The target is an SRPBCC domain-containing protein.

Target sequence: MNHLPIKIDKDYTNRQISIISEFNAPKDKIWNAFTNPEITDKWWAPKPYQAITKKANFKDGGQWLYYMLSPEGEKHWCFAEFKNIRPMESYEASDAFCDENGKVNTDFPRMNWTNSFHEENGITKVTNEIIFSQEEDMKQILEMGFEEGYSAGLNQLNDLLNQ

Starting binder sequence: SLDERLIEEAARVYDELLAKVRAYFRNDGDPELYEEVRRLAKELKRRVKRLRRRGLYSRRVRKFAAAAELFVLMYAIFN

Backbone model:
Amino acid sequence: MNHLPIKIDKDYTNRQISIISEFNAPKDKIWNAFTNPEITDKWWAPKPYQAITKKANFKDGGQWLYYMLSPEGEKHWCFAEFKNIRPMESYEASDAFCDENGKVNTDFPRMNWTNSFHEENGITKVTNEIIFSQEEDMKQILEMGFEEGYSAGLNQLNDLLNQ
Amino acid sequence: SLDERLIEEAARVYDELLAKVRAYFRNDGDPELYEEVRRLAKELKRRVKRLRRRGLYSRRVRKFAAAAELFVLMYAIFN
């Protein structure tokens, strides 16, 4: 069975969502899948959407500008800014919906991620910690199906790794 | 009032859309469920447009707008 173990914890007091997933793959492969857009584009968007990177520079202060392309041809632009990169260990990302030039759309919540990677006995544990500035933003994201959607994305990565 | 009725009608479409999105994910992105999600999103978009023309663009209605642009699928993607 190639089921991906995923554990999600919600802490409304601290406005934090914590996701732990365990991949049967080495850490360098998982790190590359999260930080190299040639790989990230293949799993990041739930089907039938496709992630398409416009530009990416994975370094402190660097940016990932991409859009999610619907089967009907609609582009939904997204932006991430990276900081505190500790290669093969962790990084922080601040994301937003935006326009094609990366101008943040302030009508929608931003999510502040810390992604951590730990390998033991050939299993890579990925911890995604997401902090919201407002509890209402956290509730909105969860109401809109974030748990189901991100779990689907992680399963797409797991499937990609088992090809 | 008419405004309240229009908002509640949009809310019902929004709730149906979210339920269908959850079913979509539970069924591994079933293409038929995707088409139902898209149909509901178009319906919600029309209702949101009407609400906006009447000056009704509260936080609640903005939430409907996000879902109508299929942001519910995008949040799965958004990290």

All structures and binding effects here are computed predictions, not measurements.

## Position 78

Problem: Is binding lost with the binder swap Phe78Ala?

Solution: No, it is predicted to be preserved. Alanine gives up the ring's contact with target Met111, which appears dispensable. The starting design remains the baseline.

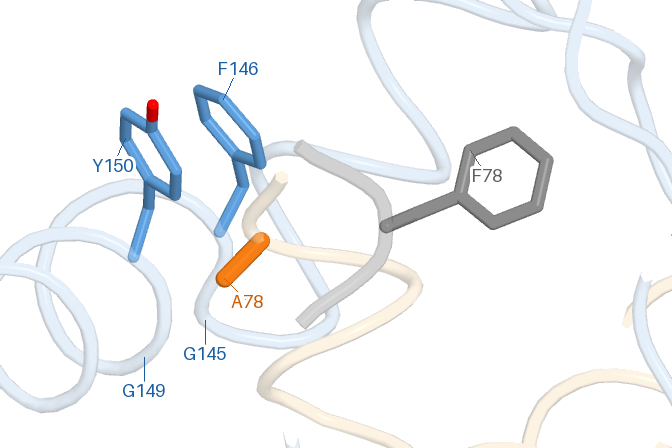
Phe78Ala near target Phe146 and Tyr150, with the old binder overlaid on the new pose, the old side chain gray, the new one orange and target residues blue. The close-ups each come from a single predicted structure, whose polar contacts are dashed; the description keeps to bonds found in a majority of the models.

## Positions 72 and 78

Problem: Characterise the binding outcome of Val72Asp/Phe78Met.

Solution: Impaired binding is predicted, and both swaps are dropped. In the baseline, Val72 has no steady partner and Phe78 touches target Met111. The variant cannot be placed reliably on the target, so contacts cannot explain the decline.

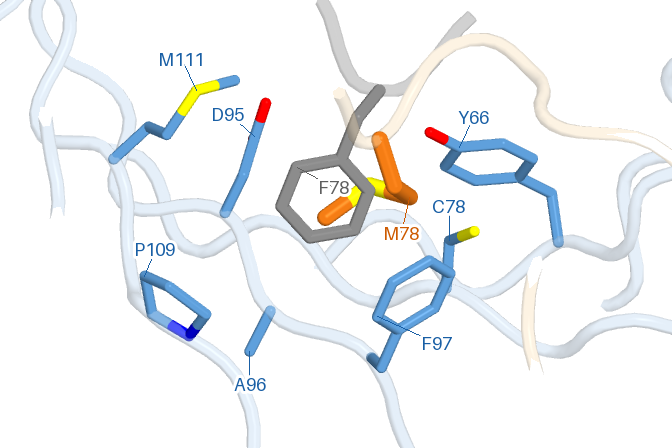
Phe78Met near target Phe97, Pro109 and Met111.

## Position 70

Problem: How would you characterise the impact of Leu70Tyr on the bound state?

Solution: The modelled bound state is stabilised. Leucine, in helix 3, makes no lasting contact, whereas tyrosine lies against target Phe97 and Phe108. Its larger, flat ring probably suits this aromatic patch. Binder Tyr75 also gains a hydrogen bond to the backbone of target Trp44. Leu70Tyr joins the baseline.

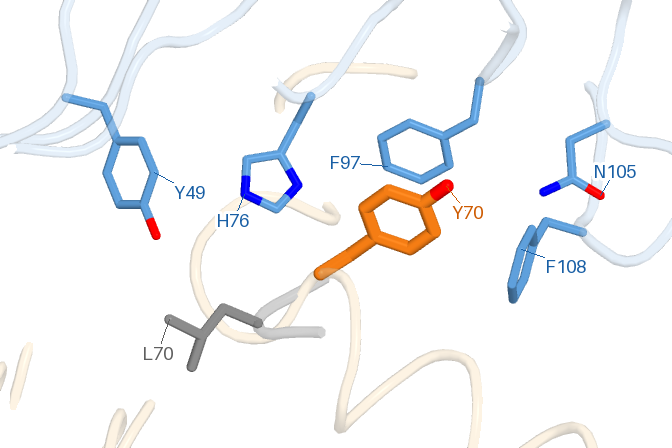
Leu70Tyr near target His76, Phe97 and Phe108.

## Positions 71 and 78

Problem: True or false: relative to the baseline, Phe71Ser/Phe78Ala would favor binding.

Solution: True, by prediction. Phe71 rests on target Tyr49, which serine only brushes. Alanine at 78 keeps contact with target Trp113 and adds Trp44, but loses Met111, Ile141, Phe146 and a backbone hydrogen bond. Smaller loop residues may let the binder settle better, though neither swap can be credited alone. Both are carried forward.

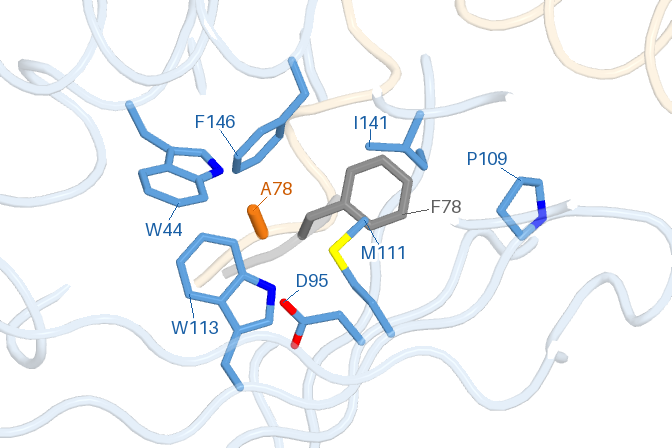
Phe78Ala near target Trp44, Met111 and Trp113.

## Position 14

Problem: Does Tyr14Glu impair binding to the target?

Solution: Yes, predicted binding is impaired. Tyr14, in helix 1, hydrogen-bonds to target Glu143, while glutamate finds no steady partner. The lost bond and repulsion between two acids are plausible causes. Tyr14 stays.

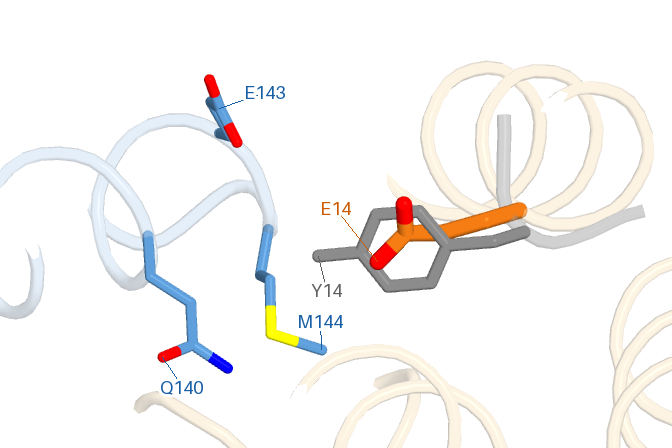
Tyr14Glu near target Gln140, Glu143 and Met144.

## Position 18

Problem: Is binding lost with Leu18Ala?

Solution: No, a large gain is predicted. Leucine presses on target Glu143 and Met144, which alanine hardly reaches. Meanwhile, binder Tyr14 and Leu17 gain contact with target Met144, and binder Phe25 with target Pro46. This suggests that leucine's bulk holds helix 1 away from the surface. Leu18Ala enters the baseline.

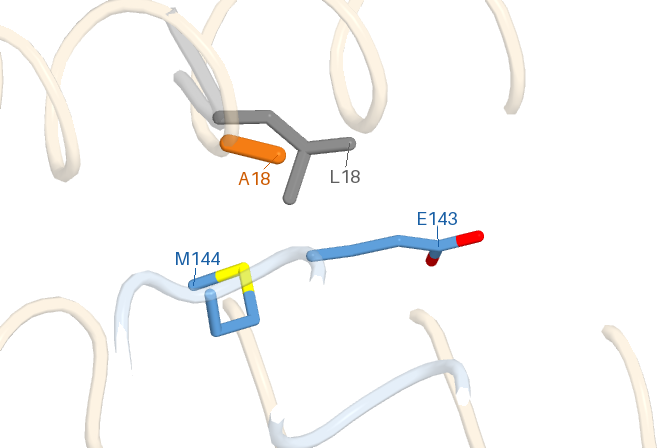
Leu18Ala near target Glu143 and Met144.

## Position 24

Problem: Characterise the binding outcome of Tyr24Phe.

Solution: Essentially unchanged binding is expected. Removing the hydroxyl breaks a hydrogen bond from helix 1 to the backbone of target Lys47. Either that bond matters little or new contacts elsewhere offset it. The baseline keeps Tyr24.

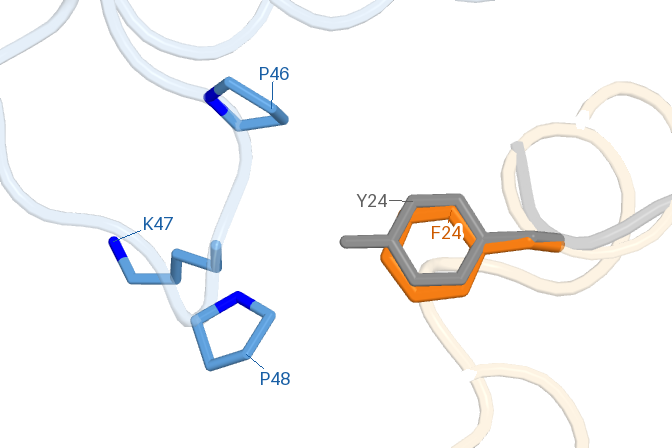
Tyr24Phe near target Pro46, Lys47 and Pro48.

## Position 20

Problem: How would you characterise the impact of Lys20Ala on the bound state?

Solution: Its computed stability is about the same. Neither residue at this helix 1 position steadily engages the target, which fits that result. The swap is not kept.

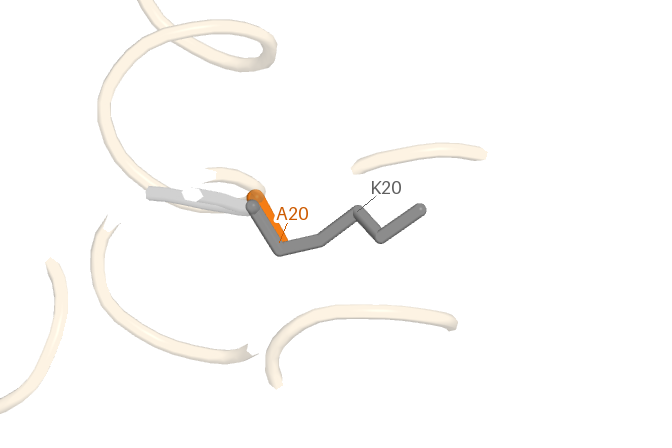
Lys20Ala, with no target residue close enough to draw.

## Position 72

Problem: True or false: relative to the baseline, Val72Trp would favor binding.

Solution: False; it is predicted to disfavor binding. This loop valine now touches target Tyr49, and tryptophan reaches Pro46 as well. However, binder Tyr34 loses target Tyr49, and binder Glu69 loses a hydrogen bond to target His76. The large ring may disturb the surrounding fit. Val72 stays.

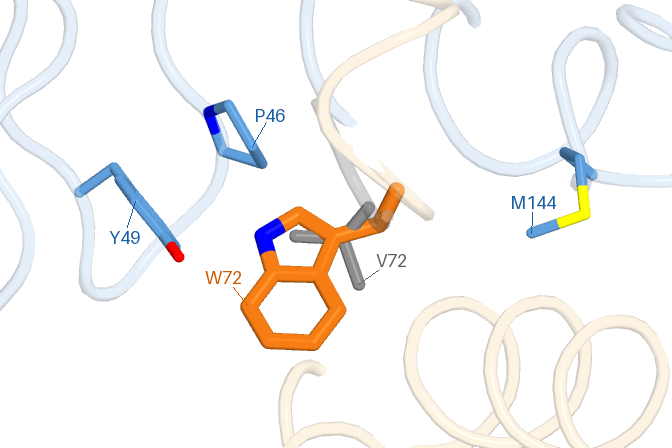
Val72Trp near target Pro46, Tyr49 and Met144.

## Positions 16 and 69

Problem: Does Glu16Arg/Glu69Arg impair binding to the target?

Solution: No; modelled binding is left intact. Position 16 has no steady partner either way. In helix 3, Arg69 still touches target Phe108 but lacks glutamate's hydrogen bonds to His76, apparently at little net cost. Neither swap is adopted.

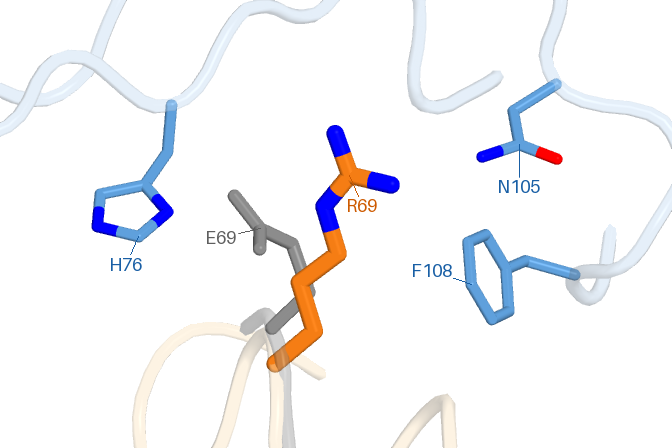
Glu69Arg near target His76, Asn105 and Phe108.

## Position 75

Problem: Is binding lost with Tyr75Leu?

Solution: No, it is expected to hold. Tyr75, in helix 4, hydrogen-bonds to the backbone of target Trp44 and touches Pro46, Phe146, Gly149 and Tyr150. Leucine retains only Gly149. A new backbone hydrogen bond from binder Ile77 to target Trp113 may compensate, but the contacts do not fully explain this tolerance. The baseline stands.

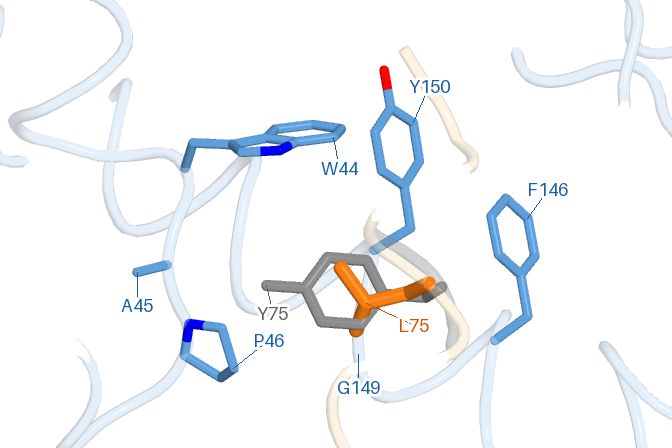
Tyr75Leu near target Trp44, Gly149 and Tyr150.

## Position 77, aspartate

Problem: Characterise the binding outcome of Ile77Asp.

Solution: Predicted binding is about the same. Ile77, in helix 4, contacts target Ala96, Phe97, Arg110 and Met111. Aspartate keeps the first two and hydrogen-bonds to the Ala96 backbone, perhaps balancing the lost packing. Ile77 stays.

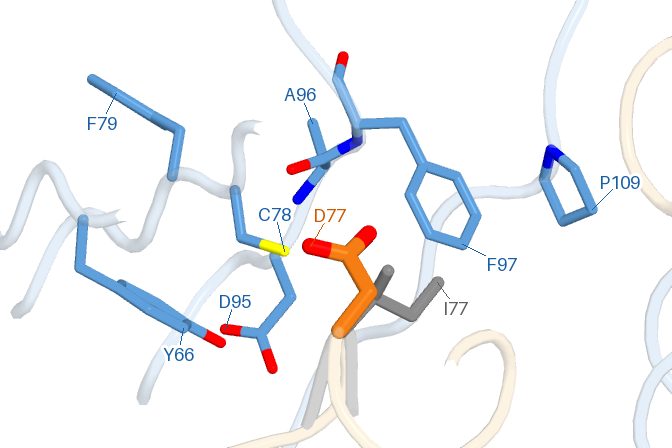
Ile77Asp near target Asp95, Ala96 and Phe97.

## Positions 70 and 73

Problem: How would you characterise the impact of Tyr70Pro/Leu73Gly on the bound state?

Solution: The modelled bound state is destabilised, and the binder shifts. Tyr70 nestles among target His76, Trp77, Phe97 and Phe108, while Leu73 meets target Pro46, Tyr49, Met68 and His76. Their replacements merely graze the surface. Proline and glycine also tend to weaken helices, so either swap could contribute. Both are dropped.

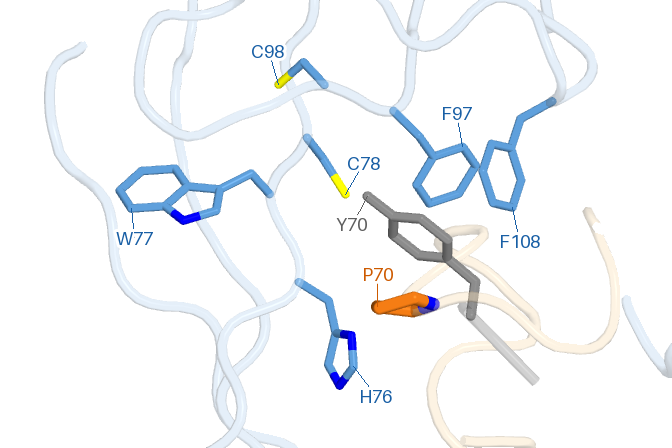
Tyr70Pro near target His76, Trp77, Phe97 and Phe108.

## Position 77, tryptophan

Problem: True or false: relative to the baseline, Ile77Trp would favor binding.

Solution: False; computed binding is essentially unaffected. Tryptophan keeps isoleucine's partners and adds target Cys78, Asp95, Pro109 and Ile141, while binder Met74 loses target Pro109. The site seems to accept bulk without rewarding it. The baseline is unchanged.

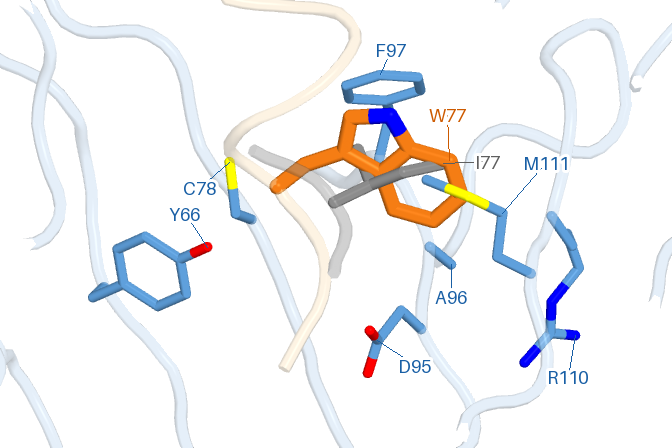
Ile77Trp near target Cys78, Phe97 and Met111.

## Positions 63 and 74

Problem: Does Lys63Arg/Met74Glu impair binding to the target?

Solution: Yes, weaker binding is predicted. In helix 3, Arg63 trades lysine's salt bridge with target Glu143 for one with Glu136. In helix 4, Met74 touches target Phe97, Pro109, Gln140, Ile141 and Met144, of which glutamate keeps only Met144. A charge in this largely nonpolar patch is a plausible cause, though the swaps are not tested separately. Neither is kept.

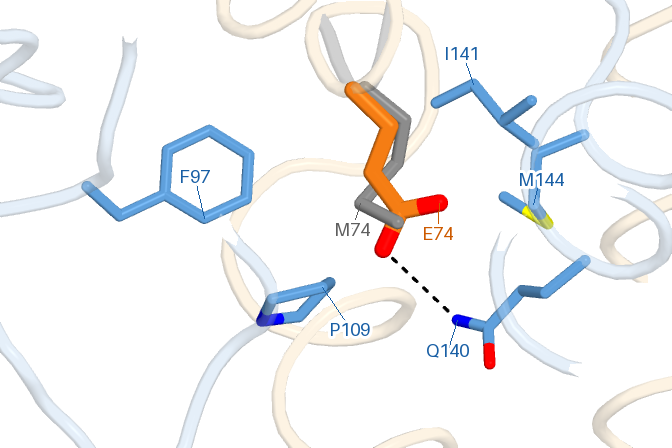
Met74Glu near target Phe97, Ile141 and Met144.

## Positions 22 and 77

Problem: Is binding lost with Arg22Val/Ile77Leu?

Solution: No, it is predicted to be preserved. Val22, in helix 1, still touches target Glu148 but loses Gly145 and arginine's hydrogen bond to the Glu143 backbone. Leu77 covers much the same patch as isoleucine and adds a backbone hydrogen bond to target Trp113. The effects may be small or may cancel. Neither swap is adopted.

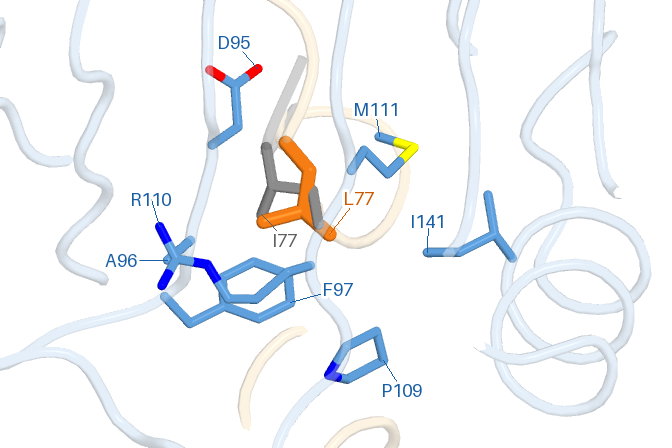
Ile77Leu near target Ala96, Phe97 and Met111.

## What does this target want from a binder?

The best design carries Leu18Ala/Leu70Tyr/Phe71Ser/Phe78Ala. It is predicted to bind far better than the start, with a confidently modelled interface.

Final binder sequence: SLDERLIEEAARVYDELAAKVRAYFRNDGDPELYEEVRRLAKELKRRVKRLRRRGLYSRRVRKFAAAAEYSVLMYAIAN

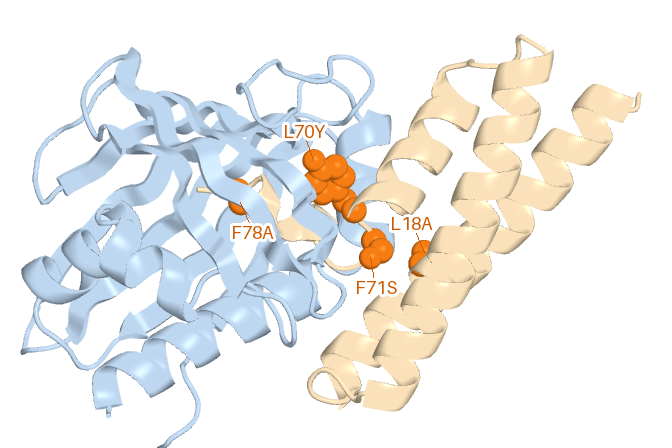
The final complex, with the target pale blue, the binder pale orange and side chains that differ from the start as orange spheres.

The predictions favor an aromatic residue at binder position 70, against target Phe97 and Phe108. Nonpolar Leu73 and Met74 appear to complete the binder's central contact surface, although each is changed only alongside another swap. On helix 1, the favored pairing is a hydrogen-bond donor such as tyrosine at 14, facing target Glu143, and a small residue at 18, which seems to let its neighbours reach target Met144. Small side chains at 71 and 78 are favored together.

Binder positions 20, 24, 75 and 77 tolerate the swaps tried, as do 16, 22 and 69 within paired swaps, so added contacts do not always mean better predicted binding. The predictions argue against glutamate at 14, leucine at 18 and tryptophan at 72. Less certainly, they also disfavor acids at 72 or 74 and helix-breaking residues at 70 and 73.